# Mutations at a nanobody interface with ribosomal protein bS18-alanine N-acetyltransferase

Target, the [ribosomal protein bS18]-alanine N-acetyltransferase from Bacillota: MRPEDLDRVVEIENSAFLTPWSRSSFEAELRSNSKAHYMVACEGEEVVAYIGAWFIFEEAHITNIAVDSSRRGRGIGDRLLTEFVEYCRARSIKRMTLEVRKSNEVAIRLYKKHDFKTLGVRKGYYTDTGEDALLMWKVL

Starting nanobody: QVQLQESGGGLVQAGGSLRLSCAVSGIISQIDAMYWYRQAPGKQRELVAIIGDLLGARYADSAKGRFTISRDNTKNTVYLQMDNLKPEDTAVYYCNARAQRRMYWGQGTQVTVSS

Predicted starting complex, target first:
Amino acid sequence: MRPEDLDRVVEIENSAFLTPWSRSSFEAELRSNSKAHYMVACEGEEVVAYIGAWFIFEEAHITNIAVDSSRRGRGIGDRLLTEFVEYCRARSIKRMTLEVRKSNEVAIRLYKKHDFKTLGVRKGYYTDTGEDALLMWKVL
Amino acid sequence: QVQLQESGGGLVQAGGSLRLSCAVSGIISQIDAMYWYRQAPGKQRELVAIIGDLLGARYADSAKGRFTISRDNTKNTVYLQMDNLKPEDTAVYYCNARAQRRMYWGQGTQVTVSS
């Protein structure tokens, strides 16, 4: 992910999340957070999805993953997650974690396809809805 | 929406011990991990230990065998027990929380280890 990608990344973020990151938050991640690792997916020159994580010791804690709502159902998220898992493996990451809304069945199916397992539940994690989060975990 | 306050720093002789505390308040249900970082003068801030709600404790190589992170959920407090302290452990120690996709930092507490 480059600064030039941020117009599209922010657009996707705003449509994907009820409490989106600001543009300045993404800028800070790219400029100042050496543990932050971000990857974009493009169709031609257009950014259509992104994924990011914080590398903590030998773990990648996924912070953001979203696909442009007009481009969902085309395997973009699957390909992006495939590439990001390999990116992490090449950098000696041994475990990956993420949180996902309990109701997000599409995302949960995608993560299970990539061998993420449910490790536990965080009650009331999403304050906007009061919804629980699944903590999911993958060994690389 | 998470507030962190460190305490327990101070001056100690090499070989001694200290226990740092981090009091946590605010929307605690959003916290997915707690961290201790330290920053020595002229150096970058470095991660020392992490404890997750479901994943347990992990440590930097420099801390393994000497430092223990723990958590008391009834008091909403995270601890860093530091044993066999060395002058190179001298730093400002920061408590940090990850809540959803955001990091929250405490103000730091000074640890000074004299030879």

The site on the target combined a hydrophobic patch (Trp54, Ile56, Phe57), several acidic residues (Glu13, Glu59, Glu99) and a loop bearing Arg122, Tyr125 and Thr127. The nanobody met it with all three binding loops (CDRs) and part of its framework. Residues are numbered sequentially along each chain, not by an antibody scheme.

All structures and binding outcomes here were computed predictions, and none was measured experimentally. Each step mutated the running best, initially the starting nanobody.

## CDR2 and the tip of CDR3

The first step combined L54G in CDR2 with Q100V in CDR3. Leu54 had rested against target Gly120 and Leu135, while Gln100 had packed and hydrogen-bonded with target Tyr125. The result was a large predicted loss, and the pair was discarded. The nanobody could no longer be placed reliably on the target, and the effects of the two mutations could not be separated.

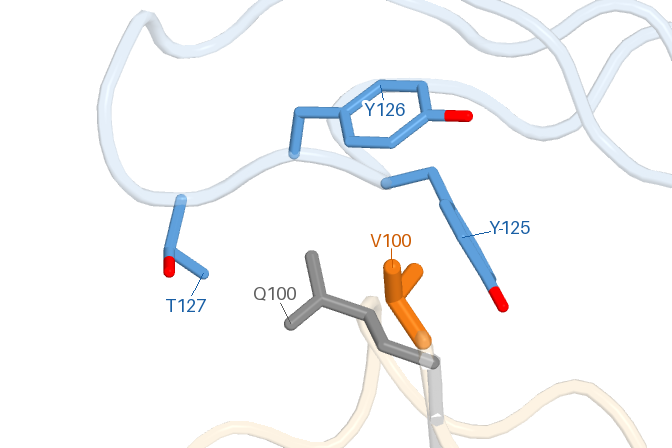
Q100V beside target Tyr125, Tyr126 and Thr127, with the old side chain in gray, the new one in orange and target residues in blue. Throughout, dashed lines are the polar contacts of just the one model drawn; the text goes by what most predictions agree on, which may be fewer bonds.

R101V replaced a CDR3 arginine that formed a salt bridge with target Glu13, hydrogen-bonded to the Thr19 backbone and lay against Phe17, Trp21, Thr63 and Asn64. The variant was predicted to bind far worse and was dropped. No dependable binding pose emerged, probably because valine had neither the reach nor the charge for this site.

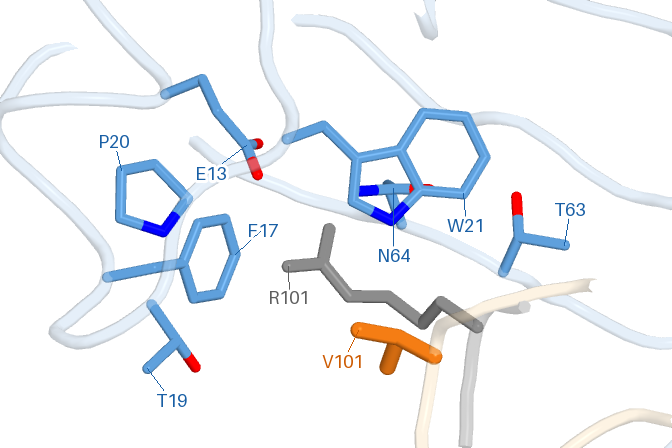
R101V among target Glu13, Phe17, Thr19 and Trp21.

R101L put a longer hydrophobic residue in place of the same arginine. This too gave a large predicted loss, so Arg101 stayed. The pose was again uncertain, suggesting that hydrophobic bulk near the target's aromatic rings could not replace arginine's polar interactions.

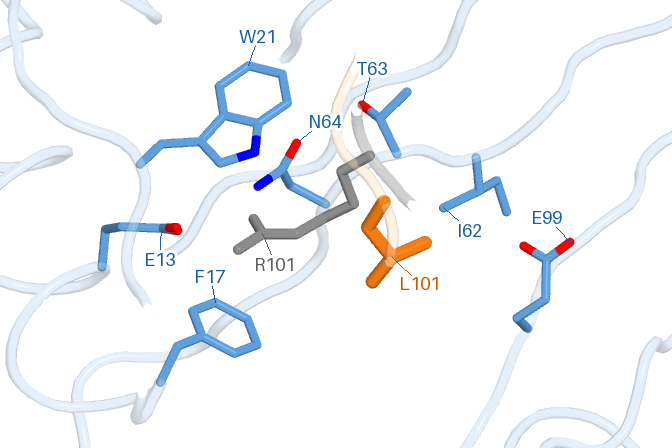
R101L with target Glu13, Phe17, Trp21 and Asn64.

## CDR1 and the flank of CDR3

I27L altered a CDR1 residue that only grazed target Thr127. Predicted binding was essentially unchanged, and Ile27 was retained. Leucine made no consistent contact, as might be expected at the rim of an interface.

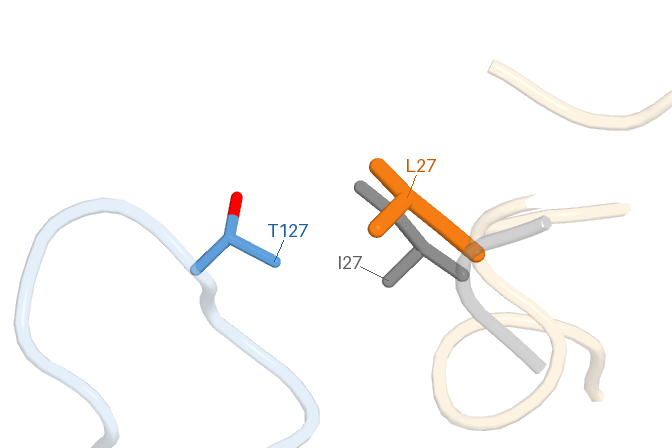
I27L near target Thr127.

M103D placed an acid in CDR3 where methionine had leaned on target Trp54. The design was predicted to bind about as well as before and was not adopted. Asp103 kept the Trp54 contact and added a salt bridge to target Lys35, whose value may have been offset by the cost of stripping water from the charges.

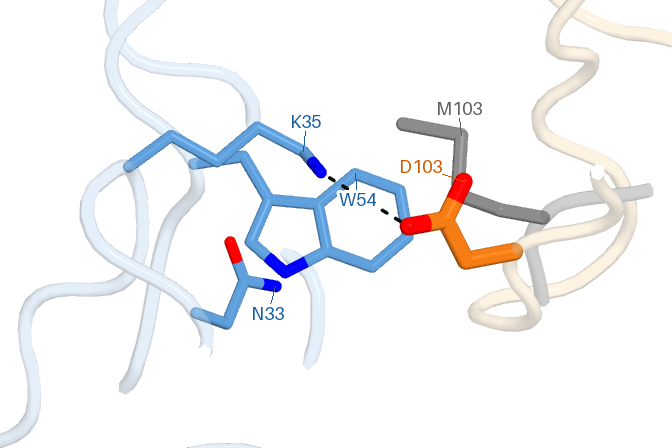
M103D with target Asn33, Lys35 and Trp54.

D32S removed a CDR1 aspartate that touched target Arg122, hydrogen-bonded to Tyr125 and sat close to the like-charged Glu99. A predicted gain made this the running best. Ser32 packed against Tyr125, and relief of the repulsion from Glu99 was the likely benefit.

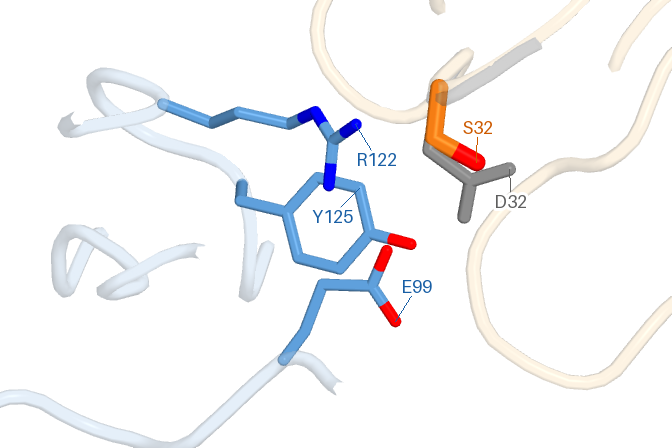
D32S with target Glu99, Arg122 and Tyr125.

S32G then deleted the side chain of that serine, which lay against target Tyr125. The variant was predicted to bind worse, and serine stayed. Gly32 only brushed target Arg122, although binder Leu55 picked up a contact with target Leu119. Glycine also avoided the repulsion, so lost packing or a more flexible loop probably accounted for the difference.

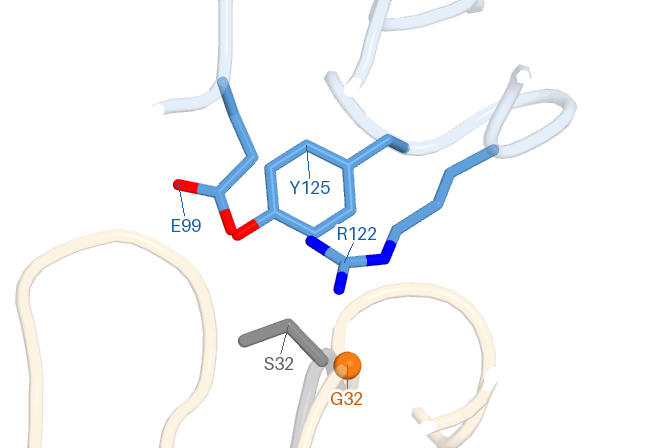
S32G with target Glu99, Arg122 and Tyr125.

## The hydrophobic patch and the Thr127 edge

The next step shortened two CDR2 residues through I50V and L55V. Ile50 had covered target Ile56 and Phe57, and Leu55 had touched Trp137. The pair brought a predicted loss and was set aside. Val50 kept both partners, whereas Val55 had no lasting contact. Binder Arg58 also came near the like-charged target Arg95, and binder Arg98 traded a hydrogen bond to the target's Ile62 backbone for packing against His61. Reduced hydrophobic contact was a plausible cause, but neither mutation was tested alone.

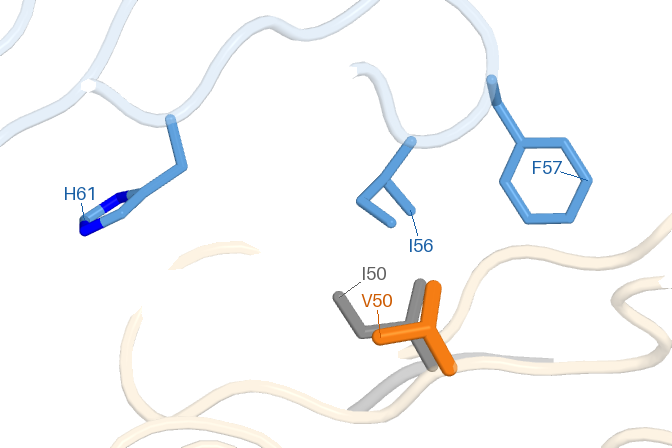
I50V beside target Ile56, Phe57 and His61.

Q30S shortened a CDR1 glutamine that packed and hydrogen-bonded with target Thr127. The prediction hardly moved, and the running best stood. Ser30 made only glancing contact with Tyr125 and Thr127, while binder Leu55 gained target Leu119. The hydrogen bond to Thr127 therefore appeared dispensable.

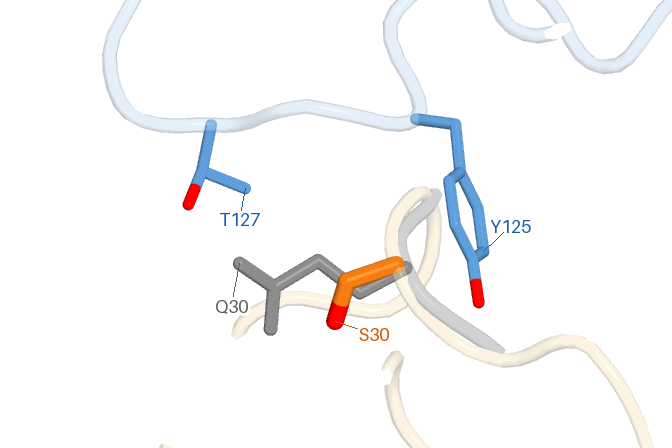
Q30S near target Tyr125 and Thr127.

L54Y in CDR2 was paired with R98L in CDR3. Leu54 had contacted target Gly120 and Leu135. Arg98 had lain against target Trp54, hydrogen-bonded to the Ile62 backbone and formed a salt bridge with Glu99. The combination was predicted to bind far worse and was rejected. It yielded no reliable pose, which could have reflected crowding by tyrosine, loss of the salt bridge or both.

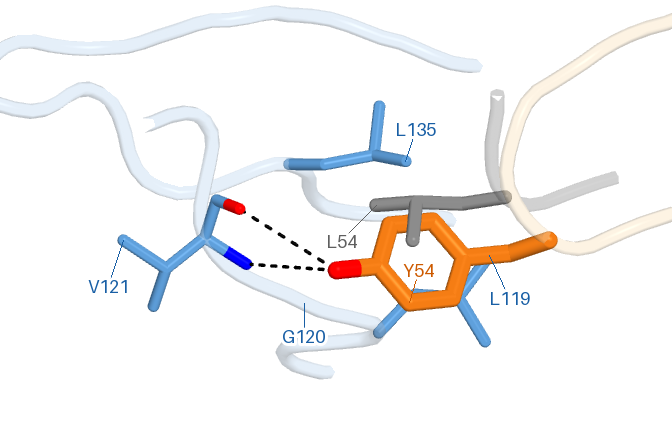
L54Y with target Leu119, Gly120 and Leu135.

Q30E and M103G together changed the glutamine bonded to target Thr127 and the methionine resting on target Trp54. This step produced a predicted gain, and both mutations were carried forward. Glu30 preserved the Thr127 contacts, while Gly103 scarcely reached Trp54. Binder Leu47, Leu55 and Arg98 gained packing against target Ile56, Leu119 and Thr63, respectively, although the backbone-mediated hydrogen bonds of Arg98 with target Ile62 and Arg101 with target Trp21 were lost. The nanobody may have settled into a better fit, but neither mutation could be credited individually.

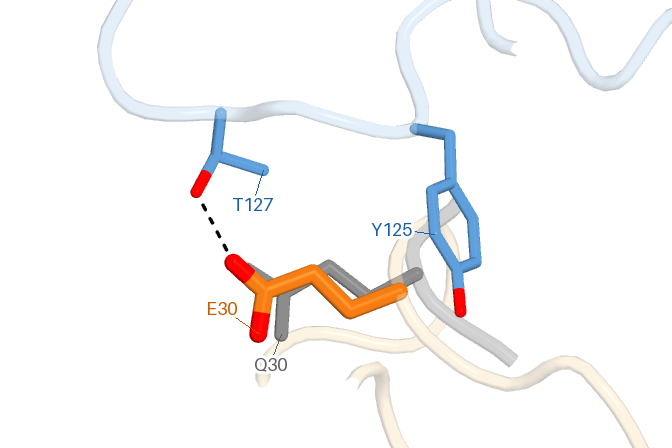
Q30E beside target Tyr125 and Thr127.

## Around target Trp54

N96H replaced a CDR3 asparagine that lay at the limit of contact with target Lys35 and Trp54. The design was predicted to bind better and became the running best. His96 hydrogen-bonded to Lys35 and packed against Trp54. Its ring seemed well suited to this spot, offering both a polar nitrogen and a flat face.

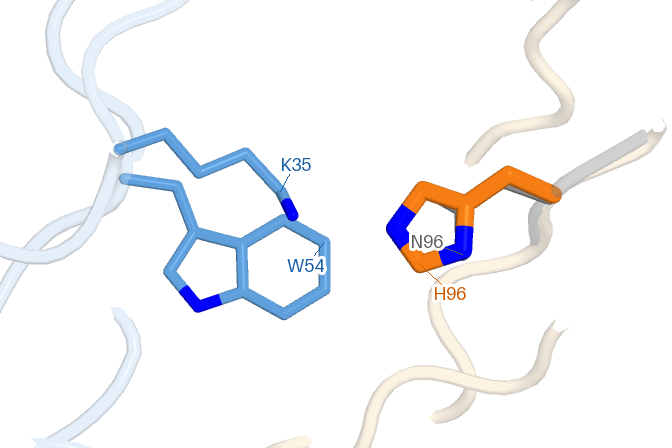
N96H with target Lys35 and Trp54.

Y35V exchanged a CDR1 tyrosine, then lying against target Trp54 and Ile56, for a small branched residue. A large predicted loss followed, and tyrosine was kept. Val35 made no stable contact, binder His96 lost both its partners, and binder Ser32 lost a backbone hydrogen bond to target Arg122. Binder Arg98 did recover its bond to target Ile62. The spread of these changes suggested that the tyrosine ring helped seat other parts of the nanobody.

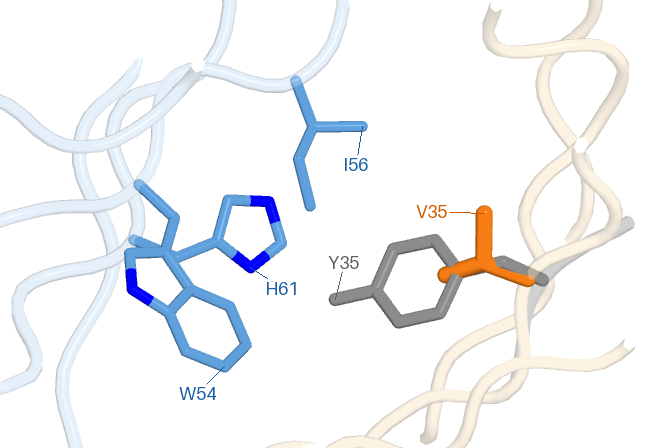
Y35V with target Trp54, Ile56 and His61.

## The arginines of CDR2 and CDR3

R58L removed a CDR2 arginine that contacted target Phe57 and formed a salt bridge with Glu59. The variant was predicted to bind worse and was not kept. Leu58 still packed against both residues, pointing to the missing charge pair as the likely cost.

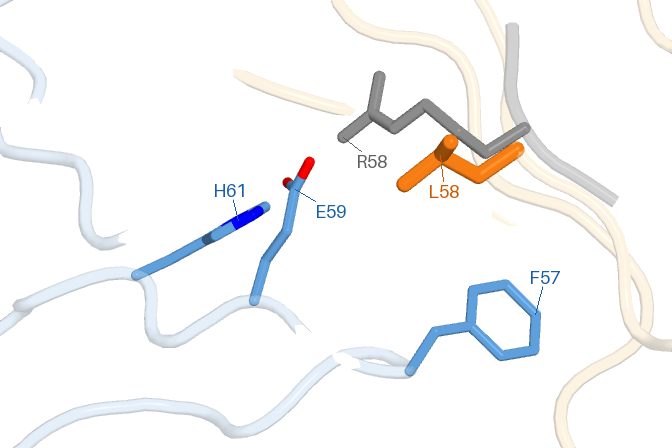
R58L beside target Phe57, Glu59 and His61.

R102M changed a CDR3 arginine that rested on target Trp21 and hydrogen-bonded to Ser25. Predicted binding stayed about level, leaving the running best in place. Met102 retained only the Trp21 contact, so a long side chain seemed sufficient here even without a charge.

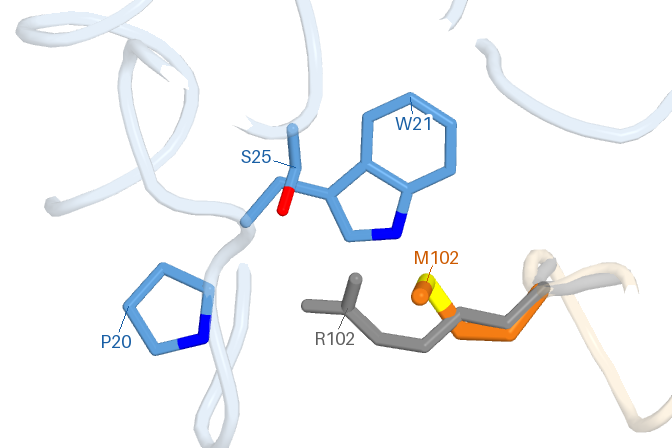
R102M with target Pro20, Trp21 and Ser25.

R98L was then made alone. Arg98 had packed against target Trp54 and Thr63 and paired with Glu99, while lying near the like-charged Arg122. The outcome was a predicted loss, and arginine remained. Leu98 kept the packing but not the salt bridge, which had probably outweighed the repulsion. Binder Ser32 also lost contact with target Tyr125, and binder Arg102 gained a hydrogen bond to the target's Thr19 backbone. The loss was milder than with L54Y present, hinting that tyrosine had added to it, though the running best had changed in between.

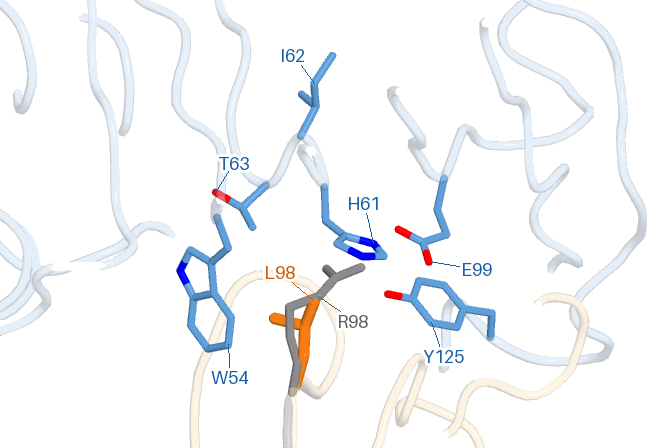
R98L among target Trp54, Thr63, Glu99 and Tyr125.

## The whole interface

The best design overall carried Q30E, D32S, N96H and M103G. It was predicted to bind far better than the starting nanobody, with a confidently modelled interface.

Final nanobody: QVQLQESGGGLVQAGGSLRLSCAVSGIISEISAMYWYRQAPGKQRELVAIIGDLLGARYADSAKGRFTISRDNTKNTVYLQMDNLKPEDTAVYYCHARAQRRGYWGQGTQVTVSS

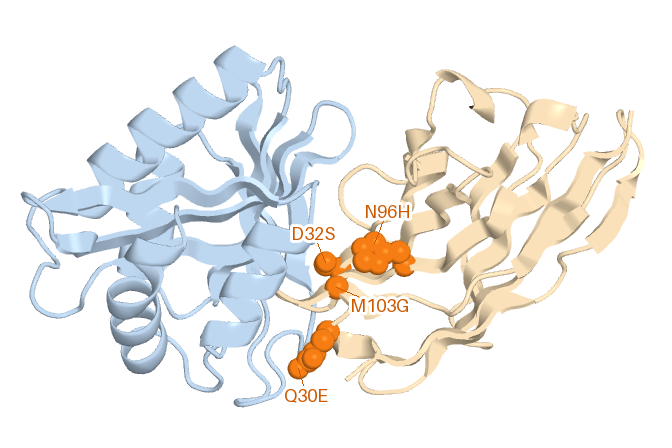
The final complex, with the target in pale blue, the nanobody in pale orange and side chains that differ from the start as orange spheres.

The predictions favored a binder that met the target's acids with arginines: Arg101 at Glu13 above all, then Arg98 at Glu99 and Arg58 at Glu59. Over the target's hydrophobic patch they favored the rings of binder Tyr35 and His96, with Leu47 and Ile50 packing alongside. At binder position 32, close to target Glu99, a small neutral serine was preferred to either aspartate or glycine.

Binder positions 27, 30, 102 and 103 tolerated the substitutions tried. Ile50, Leu54, Leu55 and Gln100 were changed only in pairs that gave predicted losses, so keeping them was the cautious choice. The clearest things to avoid for predicted binding were hydrophobic replacements for the salt-bridging arginines, a small side chain in place of Tyr35, and a negative charge facing target Glu99.